# Designing a minibinder for a dioxygenase beta subunit

The target is the beta subunit of benzoate/toluate 1,2-dioxygenase from Sphingomonadales, or possibly one domain of it. Its binding site comprises a strand, nearby loops and helical arginines.

Target sequence: MSSMIDAWVRARAFIGREAFVLDRRLWDEWLDLYRPDCEYWVPAWGDNGELSQDPRTQISMIYYDNRGGLEDRVFRIRTGSSSASTPALTTNHIFSVLKVEQADKELLVETNWLTESFREDQCLSYRGHATYRLVDVDGDLKIASKRTVVIDPITDTVLDFYMI

Starting binder, 76 residues: MKISVSYDIEERLGGVTVKVFLTLFMDDDGNPEIESIQLEFPGGVTKKDRKEILKQIEKIVKKLMKQLKKEVKKRQ

Co-folded model of the target and the binder:
């Protein structure tokens, strides 16, 4: 029981840290939360109402089998290639930790989340749940994998990492 | 040696323009896999039309995976 209380505290603090650095646009600190060999996955909803189950053979809204893809998205923001014609986004990430399991040196964390994004003339909101696999690296947690499910039936814009 | 190929795909599907950023790789065992994918899917599309567009994207991706497998096989 006390080790699970510690796991919950660590998980909540970590997910809160991710939300904080995303909302503050601290991209290097956000990338540092991820293992270089992390998996980042936003499955797509199929026509049968089921999520994609294998990102290596089925399409996803977003899938990266390492941190390089996230680094590329951050690079695009910084160089202004796609975002130079788009006003800076302001976000507010809200989450709850729903389940924490500890196995070996890993924490398996389930959350639900609500993220508001603000553009020039509107507020955009997305919501869903996520599953994190966190690994302990010398006392610091890092993301080994993040699976984010967006439960919205229709998105109002291009979906990117800072909106979820 | 890992063989990777990246594709920037822009397709007009169902009256909307969809962008797909795709990287495929081929391991030593000859199996093509998705290394990365990001869909830039426009808003305002109905759930039904989006499902059909995703099916068409899946066909494109599977075709590219088959082509990569054939290209690697020819070089062996």

All structures and binding effects here are computed by a model rather than measured. Each design makes one mutation in the binder, starting from the best design so far.

## The binder's helix and neighbouring loop

Problem: The binder's Arg50, in the helix, hydrogen-bonds to the backbone of target Pro153. What does histidine in place of Arg50 do?

Solution: The modelled interaction gets much stronger, and His50 is carried forward. It rests against target Ile154, while binder Phe41 gains a backbone hydrogen bond with target Thr157. The compact ring probably fits this target loop better than a long, charged chain.

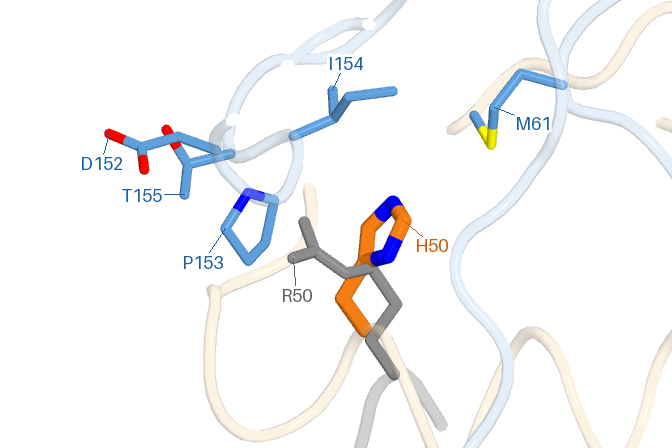
Histidine (orange) in place of Arg50 (gray), with target Met61 and Asp152 through Thr155 (blue). Only one of the repeated predictions is pictured each time, with dashes for its possible hydrogen bonds; the description keeps to bonds found in a majority of the models.

Problem: Besides that backbone bond, the binder's loop residue Phe41 contacts target Met61. How does isoleucine in place of Phe41 fare?

Solution: It scores above the best design so far and is kept. Ile41 only grazes target Met61, Thr157 and Val158, so the contacts do not explain the gain.

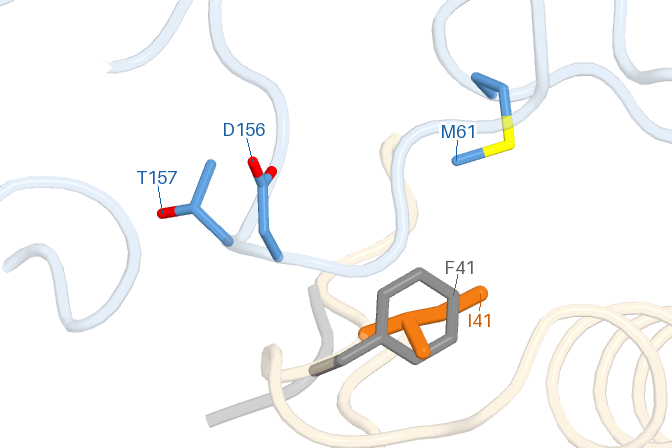
Isoleucine in place of Phe41, with target Met61, Asp156 and Thr157.

Problem: Given those light contacts, what follows from glutamate in place of Ile41?

Solution: The predicted effect is strongly negative, and Ile41 stays. No reliable bound structure emerges, perhaps because a charge is poorly accommodated near the target's nonpolar Met61 and Val158.

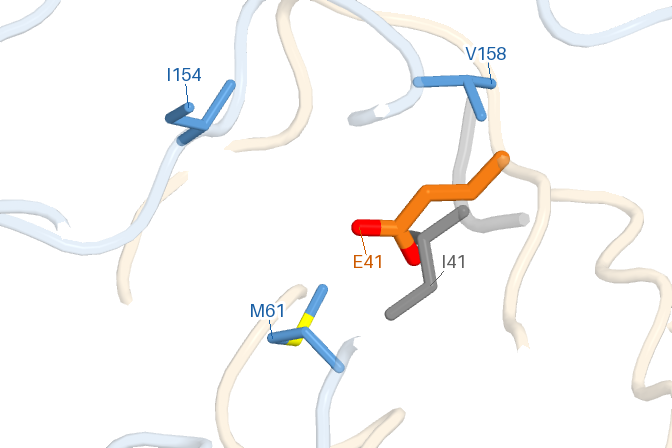
Glutamate in place of Ile41, overlaid on the earlier pose, with target Met61, Ile154 and Val158.

## The binder's strands and loop

Problem: Ser36, in the binder's third strand, touches target Tyr64. What about methionine in place of Ser36?

Solution: The modelled interaction is essentially unchanged, so Ser36 remains. Methionine meets the same tyrosine, and its extra length finds no new partner.

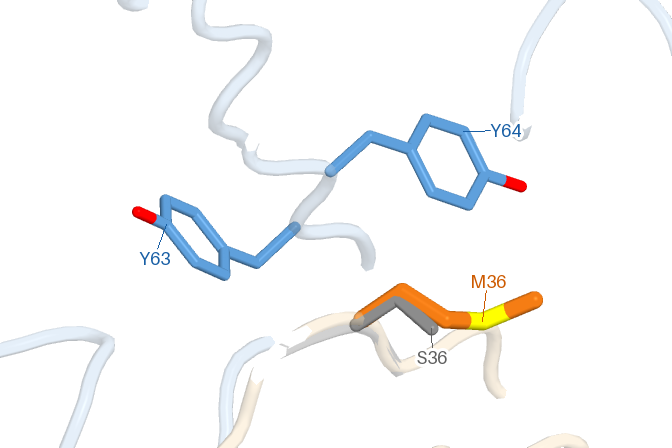
Methionine in place of Ser36, with target Tyr63 and Tyr64.

Problem: The binder's loop residue Gly44 shares a backbone hydrogen bond with target Thr155. What happens with tyrosine in place of Gly44?

Solution: The design scores far below the best so far and is dropped. Its placement is uncertain; the loop may need glycine's small size or unusual backbone angles.

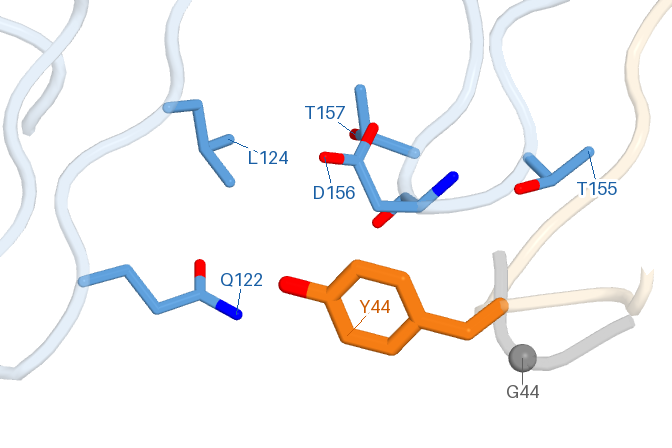
Tyrosine in place of Gly44, overlaid on the earlier pose, with target Gln122, Leu124 and Thr155 through Thr157.

Problem: Phe21, in the binder's second strand, lies against target Arg76. What does alanine in place of Phe21 do?

Solution: The predicted effect is neutral, and Phe21 stays. Alanine has no consistent target contact, suggesting that the ring contributes little.

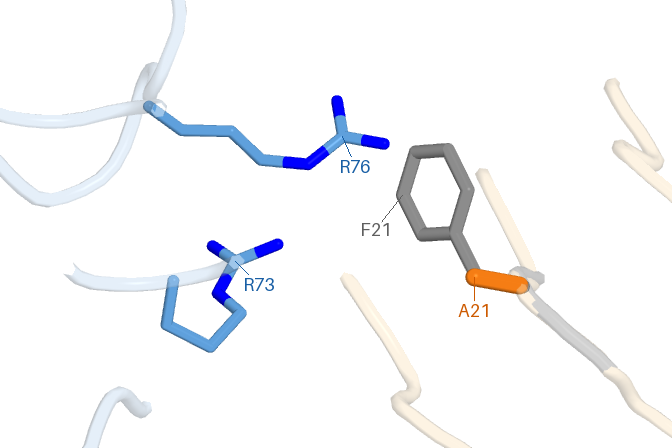
Alanine in place of Phe21, with target Arg73 and Arg76.

Problem: The binder's third-strand Leu39 contacts target Ser60 and Met61, pairing backbones with the latter. How does isoleucine in place of Leu39 compare?

Solution: The modelled interaction gets much weaker, so leucine is retained. No dependable pose is found. Isoleucine branches right beside the backbone and might crowd the paired strands.

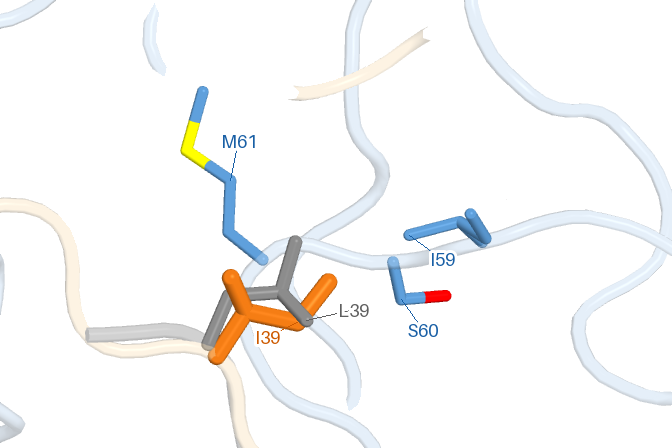
Isoleucine in place of Leu39, with target Ile59, Ser60 and Met61.

Problem: Next along, binder Glu40 forms a salt bridge with target Arg73 and touches target Val158. What comes of lysine in place of Glu40?

Solution: Lysine has a large negative predicted effect and is discarded. The binder cannot be placed reliably, plausibly because the target's Arg73 and Arg76 repel the positive charge.

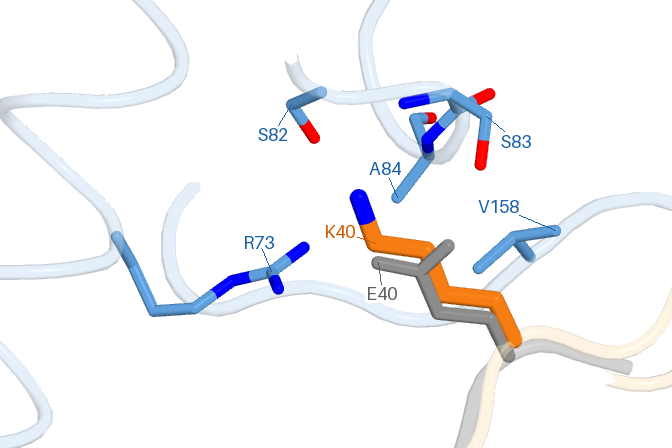
Lysine in place of Glu40, overlaid on the earlier pose, with target Arg73, Ser83 and Val158.

Problem: On the same binder strand, Ile34 leans on target Arg56, and their backbones hydrogen-bond. What does tryptophan in place of Ile34 bring?

Solution: The design scores below the best so far, and Ile34 stays. Tryptophan keeps the backbone bond and spreads across target Arg56 through Ile59, and binder Leu39 now also reaches that isoleucine. However, binder Glu33 loses target Arg56, and binder Ile37 loses its packing against target Ile59 and Tyr63. The bulky ring seems to displace its neighbours.

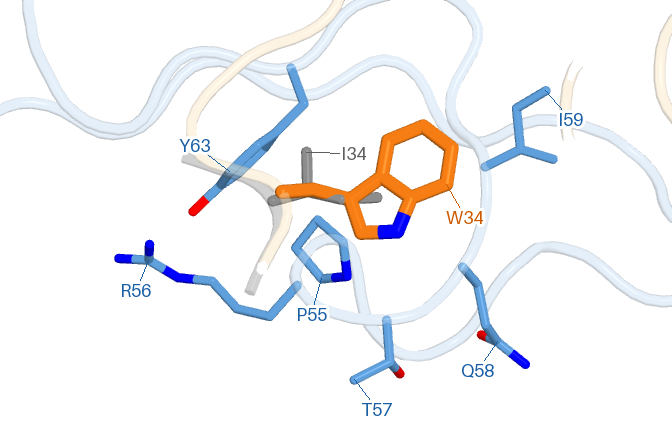
Tryptophan in place of Ile34, with target Pro55 through Ile59 and Tyr63.

## Along the binder's helix

Problem: The binder's Lys47 makes a salt bridge with target Asp152. What changes with arginine in place of Lys47?

Solution: The two designs score about level, and lysine remains. Arginine preserves the charge pairing, and its added contact with target Ile154 apparently matters little.

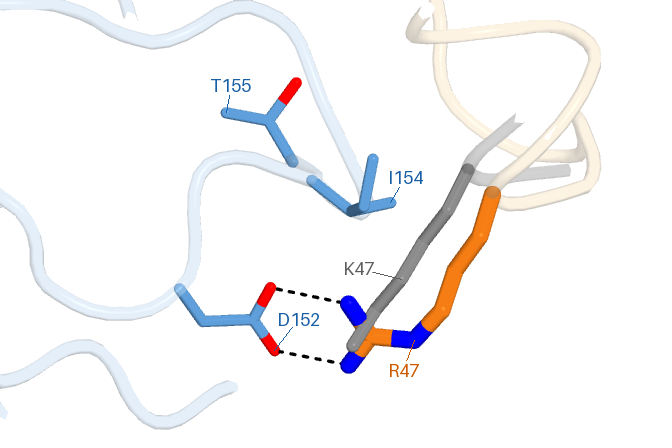
Arginine in place of Lys47, with target Asp152, Ile154 and Thr155.

Problem: Binder Ile57 sits against target Ile59. How does valine in place of Ile57 fare?

Solution: The modelled interaction holds steady, and the mutation is not adopted. Valine still reaches target Ile59, so the missing carbon appears dispensable.

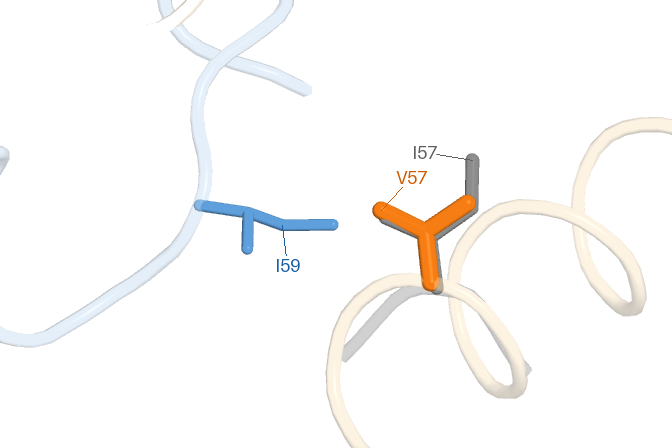
Valine in place of Ile57, with target Ile59.

Problem: One turn further on, binder Val61 also touches target Ile59. What about phenylalanine in place of Val61?

Solution: This design scores far below the best so far, leaving valine in place. The complex has no trustworthy arrangement, possibly because the ring lacks room.

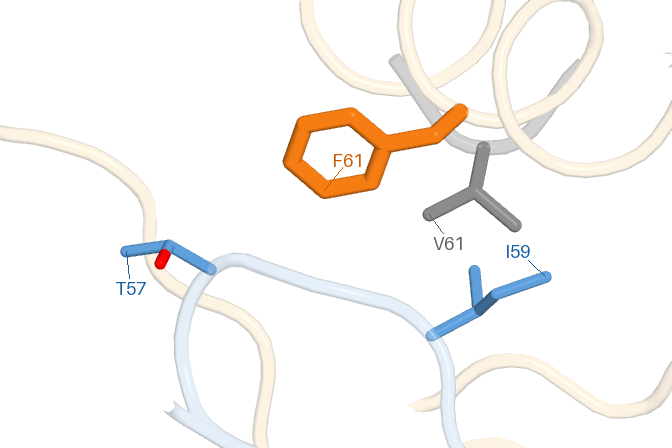
Phenylalanine in place of Val61, overlaid on the earlier pose, with target Thr57 and Ile59.

## Beside the target's arginines

Problem: The binder's strand residue Glu40 pairs with target Arg73 and contacts target Val158. What does glutamine in place of Glu40 do?

Solution: The predicted effect is negligible, and Glu40 stays. Glutamine keeps the valine contact without the salt bridge. Binder Gln38 gains a hydrogen bond to target Arg73, giving up its contact with target Ile62 and its hydrogen bonds to target Tyr64 and Leu159. Taken with the lysine result, this suggests that avoiding positive charge matters more than keeping the bridge.

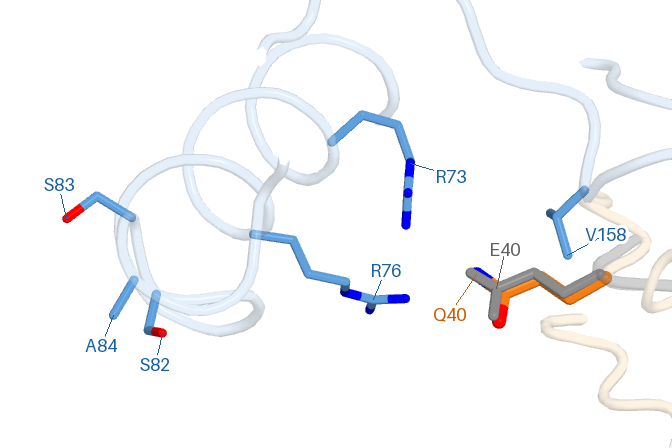
Glutamine in place of Glu40, with target Arg73, Arg76 and Val158.

Problem: The binder's strand residue Ile34 meets target Arg56 through packing and a backbone hydrogen bond. What follows from asparagine in place of Ile34?

Solution: The modelled interaction becomes far weaker, and asparagine is set aside. No clear binding pose results. Since tryptophan also fell short, a medium-sized nonpolar side chain probably suits this position.

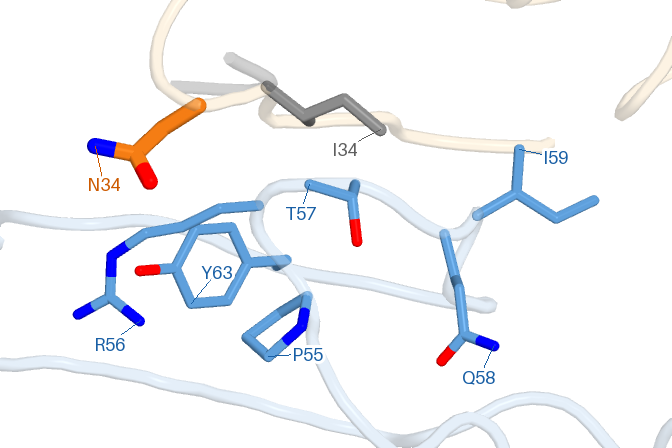
Asparagine in place of Ile34, overlaid on the earlier pose, with target Pro55 through Ile59 and Tyr63.

Problem: The adjacent binder residue, Glu33, also touches target Arg56. How does tyrosine in place of Glu33 compare?

Solution: It scores about the same and is not kept. Tyrosine both contacts and hydrogen-bonds to that arginine, but binder Glu35 loses its backbone bond with target Asp65. The changes may cancel.

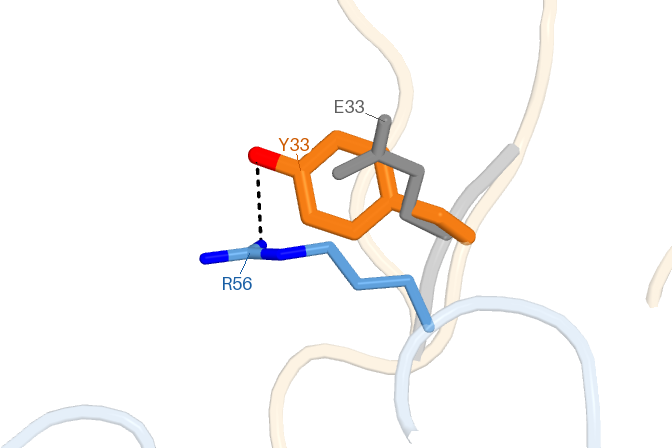
Tyrosine in place of Glu33, with target Arg56.

## Around the target's Ile59 and Met61

Problem: Leu54, in the binder's helix, rests on target Ile59. What happens with methionine in place of Leu54?

Solution: Little changes in the predicted strength, so Leu54 remains. Methionine contacts target Met61 instead, and binder Lys55 stops packing against target Asp47. One nonpolar contact seems to substitute for another.

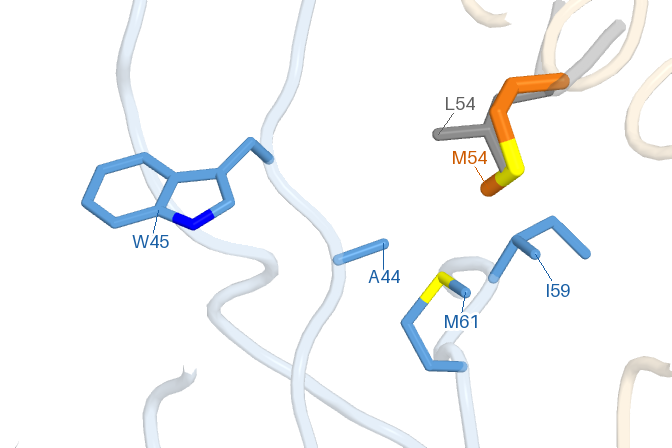
Methionine in place of Leu54, with target Ala44, Trp45, Ile59 and Met61.

Problem: The binder's strand residue Leu39 touches target Ser60 and Met61 and bonds to the latter's backbone. What does glutamine in place of Leu39 do?

Solution: The predicted effect is neutral, and Leu39 stays. Glutamine keeps both interactions with target Met61 and hydrogen-bonds to the backbone of target Ser60, while binder Ile57 loses target Ile59. Like leucine and unlike isoleucine, glutamine is unbranched beside the backbone, so shape may matter more than polarity here.

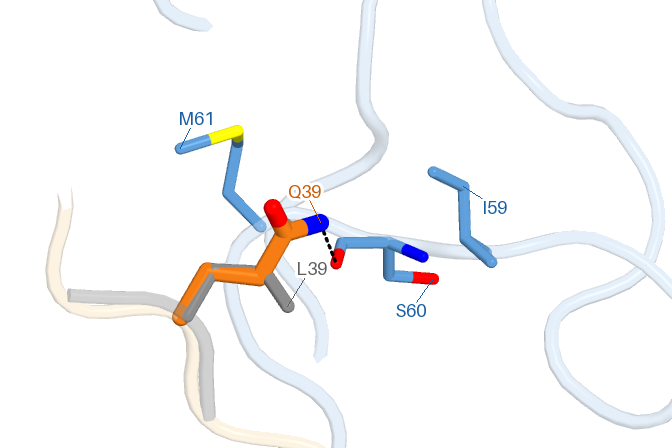
Glutamine in place of Leu39, with target Ile59, Ser60 and Met61.

## The whole interface

The best design overall has histidine in place of Arg50 and isoleucine in place of Phe41. It scores far above the start, and its interface is predicted with confidence.

Final binder: MKISVSYDIEERLGGVTVKVFLTLFMDDDGNPEIESIQLEIPGGVTKKDHKEILKQIEKIVKKLMKQLKKEVKKRQ

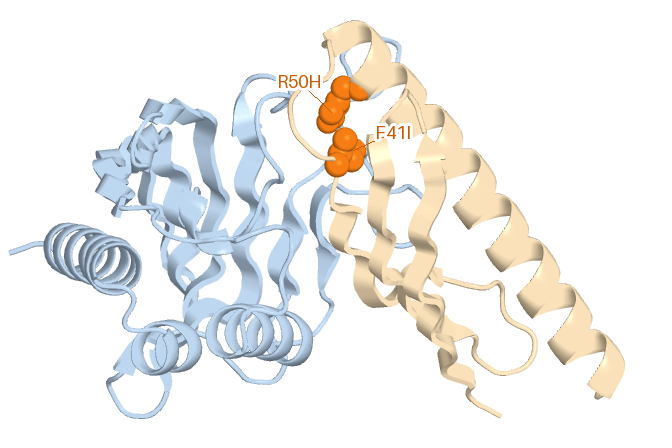
The final complex, with the target pale blue, the binder pale orange, and binder Ile41 and His50 side chains as orange spheres.

The predictions favor a binder strand whose positions 34, 35, 37 and 39 make backbone hydrogen bonds with target Arg56, Asp65, Tyr63 and Met61, respectively. On that strand they prefer a medium-sized nonpolar residue at 34, leucine or glutamine at 39, and glutamate or glutamine at 40, facing target Arg73.

Beyond the strand, they favor isoleucine at binder position 41, glycine at 44 and histidine at 50. In the final model, this histidine nestles against target Met61 and Thr155 and hydrogen-bonds to the backbone of target Ile154. Nonpolar binder residues at 54, 57 and 61 cover target Ile59, with conservative swaps tolerated at 54 and 57.

The predictions disfavor bulky rings at binder positions 34, 44 and 61, asparagine at 34, branching beside the backbone at 39, positive charge at 40 and negative charge at 41.